Side-chain substitutions in a helical minibinder against pseudoazurin

The site on pseudoazurin, a copper-containing electron-transfer protein from Gammaproteobacteria, is built mostly from loops. It combines flexible methionines and rigid prolines with a histidine and several other polar side chains. A binder must therefore cover an uneven, largely nonpolar surface while accommodating the polar groups within it.

The target sequence is: MSSISLRGAILALAMASTSALAADHEVKMLNQGKDGMMTFEPGFLNVAAGDTVTFLPTDMAHNTHSVLSPAEGATWNGSMGEKITVTLNKEGVYLYQCDPHLPLGMVGVIQVGEASNLKDAKKHAEGMNDRIAVNKERLQQYLGLVK

The starting design is a 92-residue minibinder with the sequence: DKKEKLLKKVDSAFEFDKKYYKKEYDKLMAKEEKAFKKKKGKKGKKGGGRRRRRRRYRRRMREIYRMYRQIMREQDQMRRQMLRQVERQFQQ

Folding the sequences together gives this model.
């Protein structure tokens, strides 16, 4: 009787722990957004490992290109106007940009779980800022939201 | 002066994006031309098939050109809007 009860409790916990925890997130690529012109919206996103992010070509002139990922993390390089969905299994900070609009500050930051690579992300962001002419503080503002 | 420097930075940023779009446009056109030449070399269907293939090729080229023109128009609109915002910044 007691061994059957213990086995049943373990199965119940296992079934509860297999609940779908992954969430789907959306990022709009915009000519004009809440944070100004040439934006990803939201520009900072905090998600759990296993979640997806879909980049929506709400305005057609943009792409999304990952330029810093944690070790073994996802990378992507979308075409202009391409809807892209990425699955983010590796924890860390991801930096991405719209290639033609990097000088205009069209950048974004995704945190997946623990930001163990934050130092590397900040260093990479310094290099990106050298190429940003307008909205130059935007990347630093998004990085400042990383926990 | 500070205003003129910022106006020049805006224009330079949009020149950068124009070069990017031109490269993407040239790539798409080259891809369509390569695909068209590949099928032409294999001697497609006689008569109607050859005419339909050429019509499809021309249609795709027009679509790529229209997309490029739309992007360039939208970017010019955004450039003008950003220049106006800079002007307002230094009027206040």
């Amino acid at each position: 009787m007691s061994s059957i009860s213990l086995r049943g409790a373990i199965l119940a916990l296992a079934m509860a722990s297999t609940s779908a925890l992954a969430a789907d997130h959306e990022v709009k690529m915009l000519n004009q957004g809440k944070d100004g012109m040439m934006t990803f919206e939201p520009g900072f996103l905090n998600v759990a490992a296993g979640d997806t992010v879909t980049f929506l070509p709400t305005d057609m002139a943009h792409n999304t290109h990952s330029v810093l990922s944690p070790a073994e993390g996802a990378t992507w390089n979308g075409s202009m106007g391409e809807k892209i969905t990425v699955t983010l299994n590796k924890e860390g900070v991801y930096l991405y940009q719209c290639d033609p609009h990097l000088p205009l500050g069209m950048v974004g930051v995704i945190q997946v779980g623990e930001a163990s690579n934050l130092k590397d992300a900040k260093k990479h962001a310094e290099g990106m800022n050298d190429r940003i002419a307008v909205n130059k503080e935007r990347l630093q503002q998004y990085l400042g939201l990383v926990k | 002066d500070k205003k003129e420097k910022l106006l020049k930075k805006v224009d330079s940023a949009f020149e950068f994006d124009k070069k990017y779009y031109k490269k993407e446009y040239d790539k798409l056109m080259a891809k369509e031309e390569k695909a068209f030449k590949k099928k032409k070399g294999k001697k497609g269907k006689k008569g109607g098939g050859r005419r339909r293939r050429r019509r499809r090729y021309r249609r795709r080229m027009r679509e790529i050109y229209r997309m490029y023109r739309q992007i360039m128009r939208e970017q010019d609109q955004m450039r003008r809007q950003m220049l106006r915002q800079v002007e307002r910044q230094f009027q206040q």

All structures and binding outcomes described here come from computation, and none has been measured.

The starting design engages the site with two helices. On helix 1, Ala13 and Phe14 lie against target Leu104, Asp17 hydrogen-bonds to target His101, and Tyr20 and Tyr21 cover target Met80 and Pro100. Helix 2 runs past target Met60, Met38 and Met37. Each design below is made from, and compared with, the best design so far. Substitutions always refer to the binder.

The predicted outcome of A13L for engagement of the target is a loss. Ala13, on helix 1, rests its methyl group against target Pro103 and Leu104, whereas the leucine variant yields no reliable model of the complex. The helix probably approaches too closely here to admit a larger side chain. Ala13 is retained.

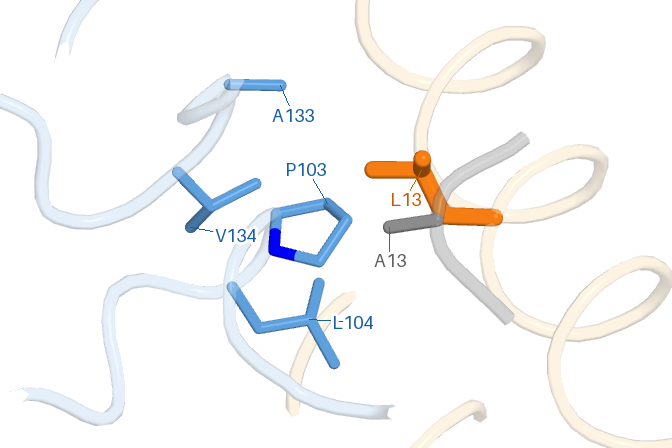
The A13L site near target Pro103, Leu104, Ala133 and Val134, with the old side chain in gray, the new one in orange and target residues in blue. These views use one predicted model apiece and draw its polar contacts as dashes; a bond that most other predictions lack is treated as absent in the text.

The M78N variant shows much better predicted binding. Met78, on helix 2, contacts target Asn31, Met37 and Met38, while the shorter asparagine reaches only Met37. The binder shifts, bringing Leu6 to target Ala133 and Val10 to target Leu104, and Lys9 forms a hydrogen bond to the backbone of target Asp130. Helix 1 also gives up some contact with target Pro100 and Pro103. The gain may come from the binder settling differently once the long methionine is gone, since the asparagine's own contact does not explain it. M78N is carried forward.

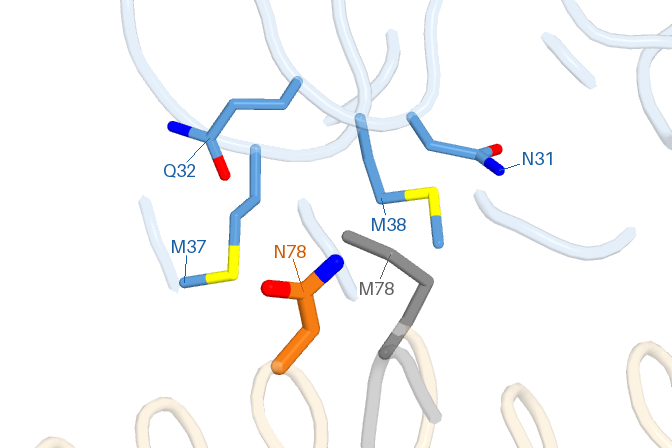
The M78N substitution beside target Asn31, Gln32, Met37 and Met38.

With the best design so far as the baseline, Q81I keeps predicted affinity at about the same level. Both glutamine and isoleucine at this helix 2 position touch target Met37. A more hydrophobic side chain appears to add little to that contact, and Gln81 stays.

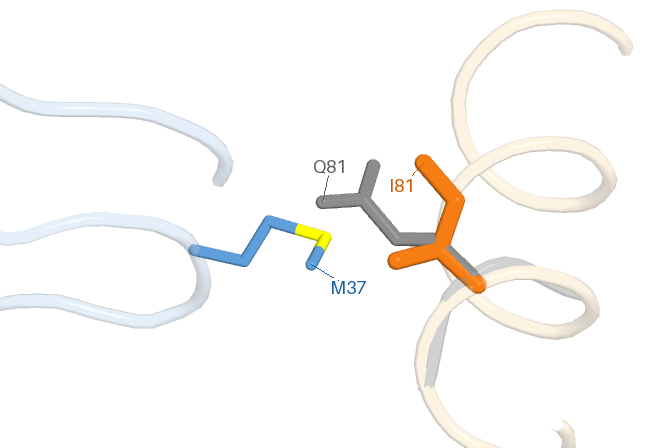
The Q81I substitution beside target Met37.

Next to the best design so far, the E74Q variant is predicted to bind the target better. Glu74, on helix 2, has no persistent contact with the target, and glutamine only grazes target Gln32. So faint a contact hardly accounts for the gain. The substitution removes a negative charge while preserving size, which may make the side chain easier to accommodate near the interface. E74Q joins M78N in the best design so far.

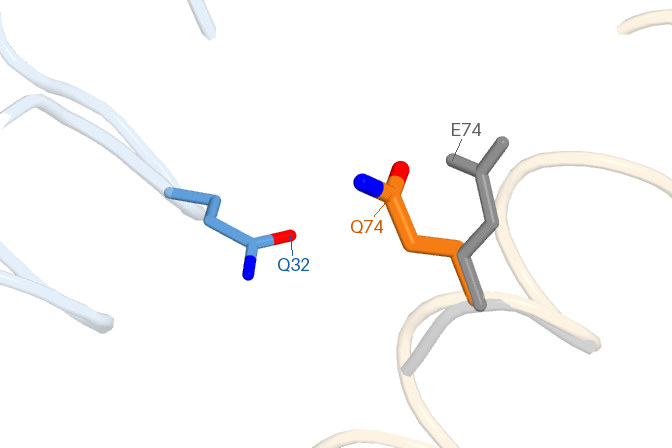
The E74Q substitution near target Gln32.

As far as predicted binding goes, Y21F is strongly detrimental. In the current pose, Tyr21 on helix 1 lies against target Met60 and Ala61 and hydrogen-bonds to target Asn31. Phenylalanine keeps the nonpolar contacts but lacks the hydroxyl for that bond, and binder Gln75 also loses contact with Asn31. The hydroxyl thus seems to be an important anchor in this particular arrangement of the helices. The substitution is not adopted.

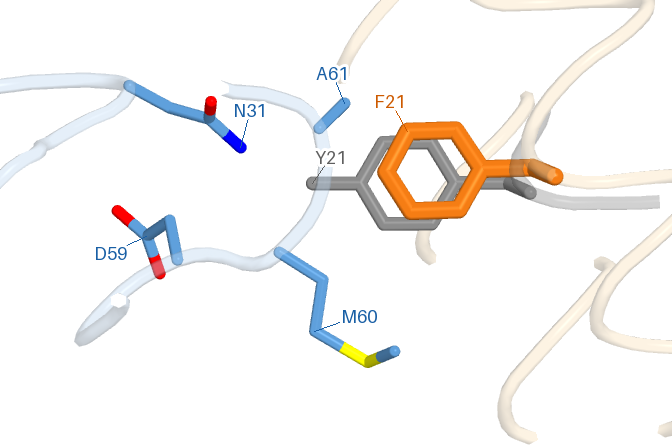
The Y21F substitution among target Asn31, Asp59, Met60 and Ala61.

D17E registers as probably neutral for predicted affinity. Glutamate, longer by a methylene group, preserves both the contact and the hydrogen bond that Asp17 makes with target His101. The pose shifts so that binder Ala13 and Phe16 meet target Pro103 and Tyr20 meets target Asp99, while Leu6, Val10 and Phe14 lose contact with target Ala133, Leu104 and Met38, respectively. These gains and losses apparently cancel, and the best design so far is unchanged.

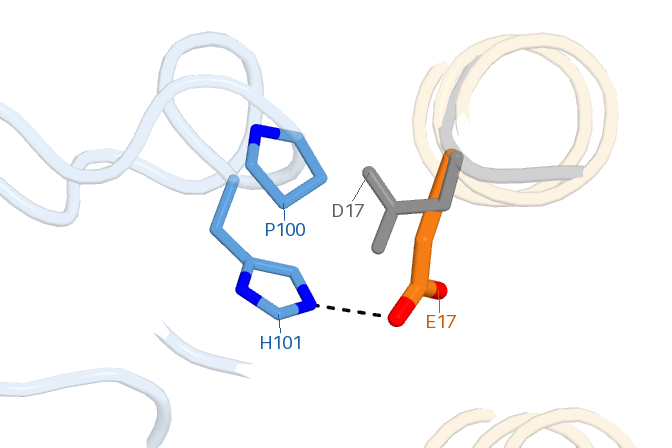
The D17E substitution near target Pro100 and His101, with the old binder superimposed on the new pose.

The predicted outcome of D17N for engagement of the target is essentially no change. Asparagine touches target Pro100 and His101 but does not form the hydrogen bond made by aspartate. The binder again moves toward target Pro103 and Asp99 and loses its Leu6 and Val10 contacts. Neither the charge nor the hydrogen bond at position 17 appears essential in this background. Asp17 remains.

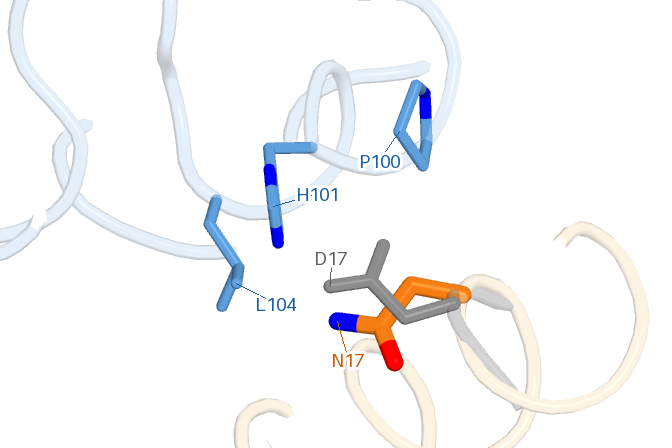
The D17N substitution near target Pro100, His101 and Leu104, with the old binder superimposed on the new pose.

The Y20W variant shows poorer predicted binding. Tyr20, on helix 1, contacts target Met60, Ala61 and Met80 and hydrogen-bonds to the Met80 backbone. Tryptophan covers the same residues without that bond. Binder Tyr21 and Glu24 also part from target Met60, and Gln89 loses a hydrogen bond to the backbone of target Ala133. In this pose the larger ring seems to disturb its neighbors without reaching any new residue, and it is not adopted.

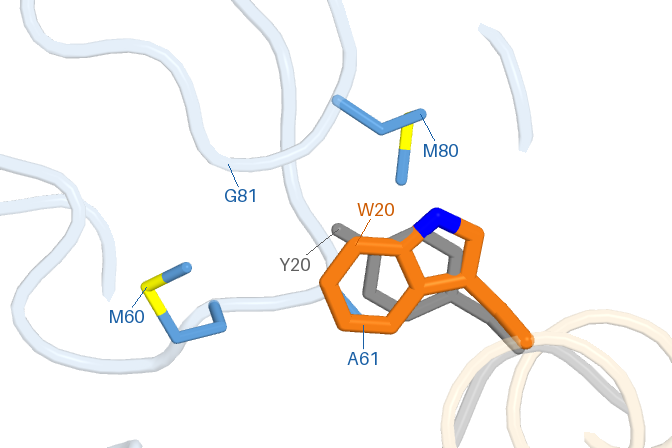
The Y20W substitution beside target Met60, Ala61, Met80 and Gly81.

Against the same baseline, F14M/D17E/E24P/M82L sharply lowers predicted affinity. Before the change, Phe14 contacts target Met38 and Leu104, Asp17 bonds to His101, Glu24 touches Met60, and Met82 on helix 2 spans target Met37, Met38, Leu104 and Val134. The variant cannot be placed on the target with confidence. Proline may disrupt helix 1, and the changes at 14 and 82 reshape a shared hydrophobic contact. D17E was neutral alone, but the loss cannot be assigned to any one substitution. None is carried forward.

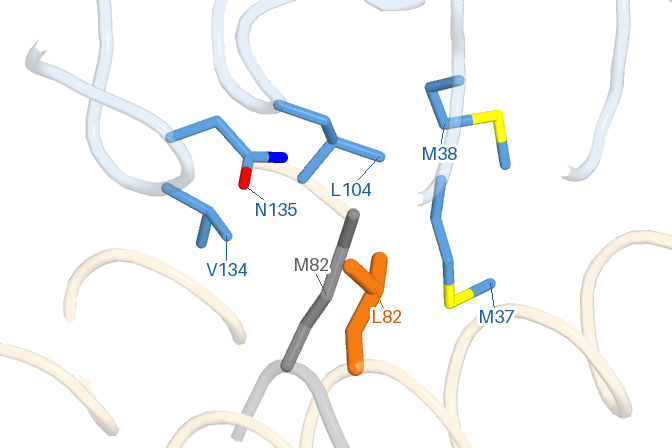
The M82L substitution near target Met37, Met38, Leu104, Val134 and Asn135.

Compared with the best design so far, the L6F variant is predicted to bind about equally well. Leucine and phenylalanine, near the start of helix 1, both touch target Ala133, and the variant adds a contact between binder Lys9 and target Pro103. This peripheral position probably offers a ring little extra surface to cover. Leu6 is kept.

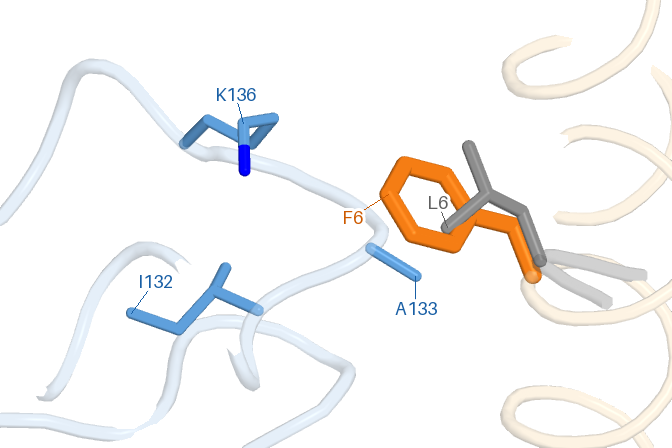
The L6F substitution near target Ile132, Ala133 and Lys136.

In terms of predicted binding, F16Y/D17E/Y20W/Y21F is beneficial. The pose shifts, and the aromatic side chains of helix 1 gather around target Pro100. Position 16 exchanges target Met80 for Pro103 while keeping Pro100. Trp20 now covers target Met80, Asp99 and Pro100, Phe21 covers target Ala61, Met80 and Pro100, and Glu17 maintains the hydrogen bond to His101. Binder Val10, Ala13 and Gln70 gain contact with target Val134, Pro103 and Met60, respectively, while the earlier contacts of Leu6, Val10 and Glu24 are lost.

Y20W and Y21F were each unfavorable alone, so their effect depends on context. Aromatic faces pair well with proline rings and methionine, and in the shifted pose such contacts plausibly outweigh the lost tyrosine hydrogen bonds. No single substitution can be credited, and all four are carried forward.

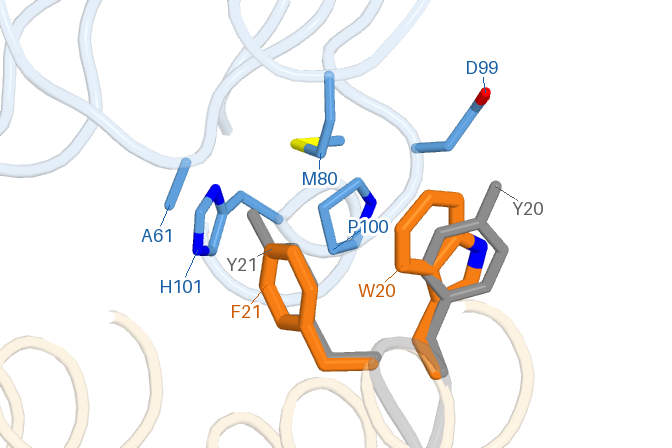
The Y20W and Y21F substitutions around target Ala61, Met80, Asp99, Pro100 and His101, with the old binder superimposed on the new pose.

Q81I, made in this new background, registers as having little or no effect on predicted affinity. Gln81 now hydrogen-bonds to target Gln32 as well as touching Met37, and isoleucine keeps only the Met37 contact. The bond is either worth little or offset by the more nonpolar side chain. Gln81 again stays.

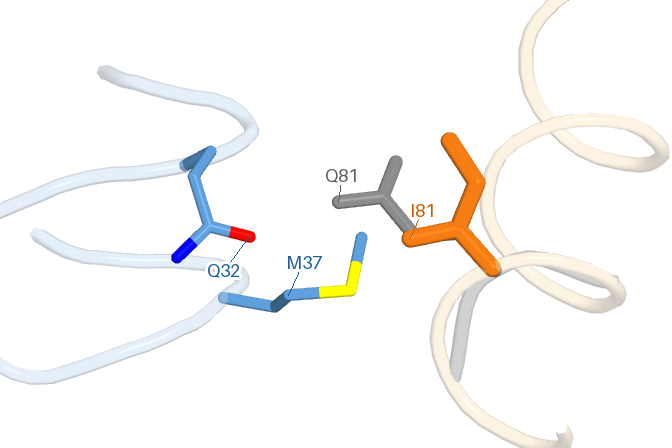
The Q81I substitution beside target Gln32 and Met37.

The predicted outcome of F14Y/E17M/Q70Y/Q74Y for engagement of the target is a large loss. Tyr14 keeps target Leu104 but loses Met38. Met17 touches target Pro100, His101 and Leu104 without the hydrogen bond of glutamate. On helix 2, both glutamines had rested against target Met60, which Tyr70 now only brushes, while Tyr74 turns to target Asn31 and Met38. Binder Tyr16 gains a hydrogen bond to the backbone of target Asp99, but Ala13 parts from target Leu104 and Asn78 from Met37. The added bulk may unseat the helices, although the individual effects cannot be separated. The set is discarded.

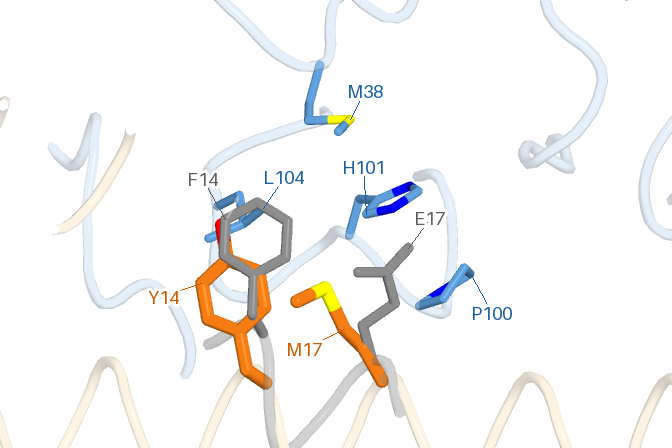
The E17M and F14Y substitutions near target Met38, Pro100, His101 and Leu104.

The F14E/E17D/F21Y/Q85H variant shows much poorer predicted binding. Glu14 makes no lasting contact where phenylalanine covered target Met38 and Leu104, and Asp17 touches target Pro100 in place of bonding to His101. Tyr21 keeps the contacts of phenylalanine and adds a hydrogen bond to the backbone of target Ala61. His85, on helix 2, trades target Met37 and a hydrogen bond to Gln32 for Val134. The pose shifts, and binder Ala13 loses target Leu104. A charge at the hydrophobic position 14 is a plausible cause, though this design does not isolate it. These substitutions are not kept.

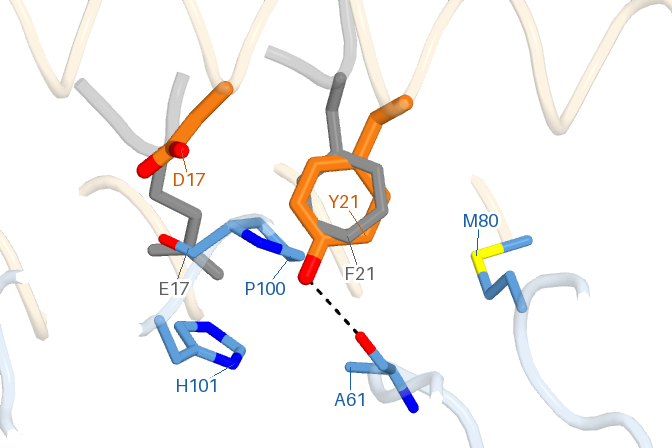
The F21Y and E17D substitutions near target Ala61, Met80, Pro100 and His101.

Relative to the best design so far, Y65R leaves predicted affinity near baseline. Neither tyrosine nor arginine at this helix 2 position makes sustained contact with the target, which probably explains why so different a side chain is tolerated. Tyr65 is retained.

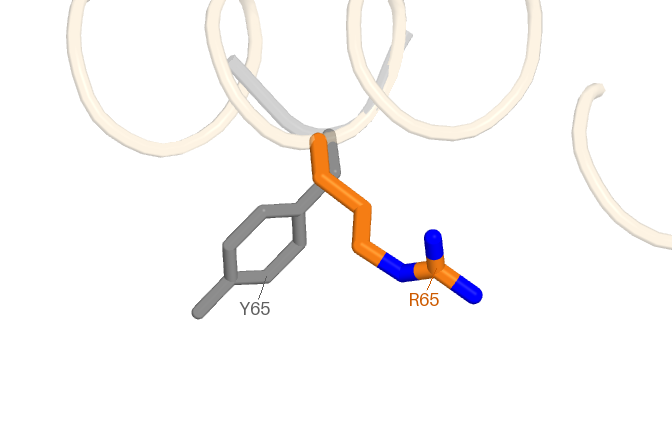
The Y65R substitution, with no target residue close enough to be drawn.

Next to the best design so far, the A13N variant is predicted to bind much worse. Asparagine keeps the contacts of alanine with target Pro103 and Leu104 and adds a hydrogen bond to the Pro100 backbone. Although some contacts form elsewhere, binder Val10, Phe14 and Tyr16 lose target Val134, Met38 and Pro103, respectively. Both a nonpolar and a polar enlargement of Ala13 have proved unfavorable, which points to limited space as the likely constraint. Alanine stays.

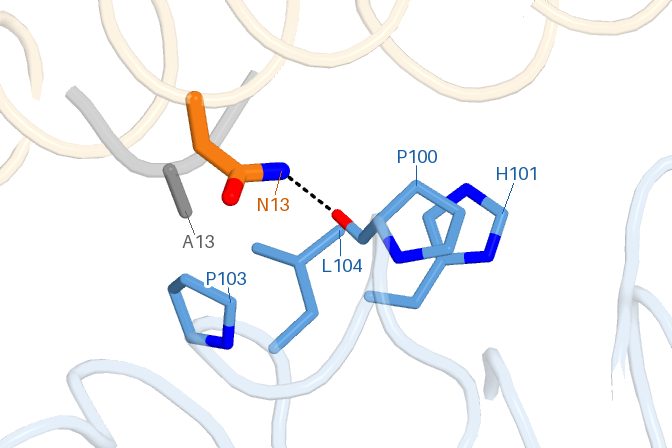
The A13N substitution beside target Pro100, His101, Pro103 and Leu104.

For predicted binding, F14V is strongly detrimental. Phe14 bridges target Met38 and Leu104, whereas valine holds no steady contact with the target. Binder Phe21 gains target His101, but Val10 loses target Val134. Valine is hydrophobic yet apparently too short to reach this patch, and it is also less favorable in a helix. Phe14 is retained.

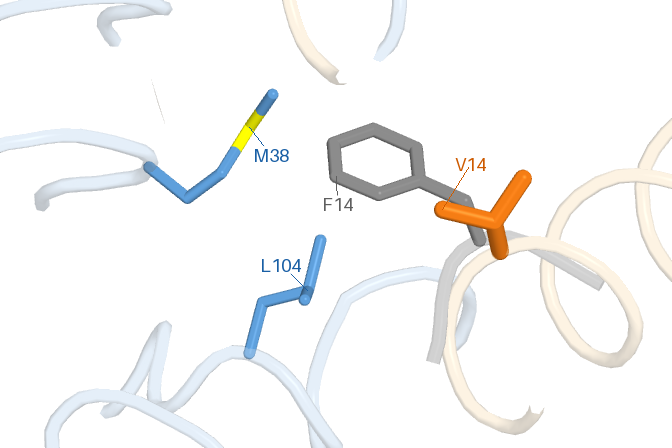
The F14V substitution near target Met38 and Leu104.

The best design overall carries F16Y/D17E/Y20W/Y21F/E74Q/M78N. It is predicted to bind far better than the starting design, and its interface is modelled with confidence. Its sequence is: DKKEKLLKKVDSAFEYEKKWFKKEYDKLMAKEEKAFKKKKGKKGKKGGGRRRRRRRYRRRMREIYRMYRQIMRQQDQNRRQMLRQVERQFQQ

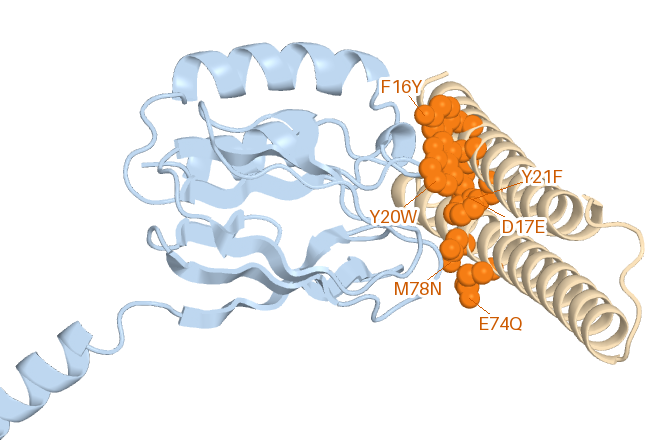
The final complex, with the target in pale blue, the binder in pale orange and the side chains that differ from the start as orange spheres.

The predictions favor a binder whose first helix sits close to target Pro103 and Leu104, with a small alanine at position 13 and a phenylalanine at 14 reaching target Met38 and Leu104. They also favor aromatic rings at 16, 20 and 21 around target Pro100 and Met80, with tyrosine, tryptophan and phenylalanine preferred as a set alongside Glu17. That glutamate hydrogen-bonds to target His101, although aspartate and asparagine served about as well in an earlier background. On helix 2, the predictions prefer a short asparagine to methionine at 78 and a neutral glutamine to glutamate at 74. Met82 contacts target Met37 and Leu104 but was never changed alone, while positions 6, 65 and 81 tolerate the alternatives tried. The changes to avoid, by these predictions, are enlarging position 13, shortening position 14, and removing a tyrosine hydrogen bond at 20 or 21 without the accompanying substitutions that reseat the helix.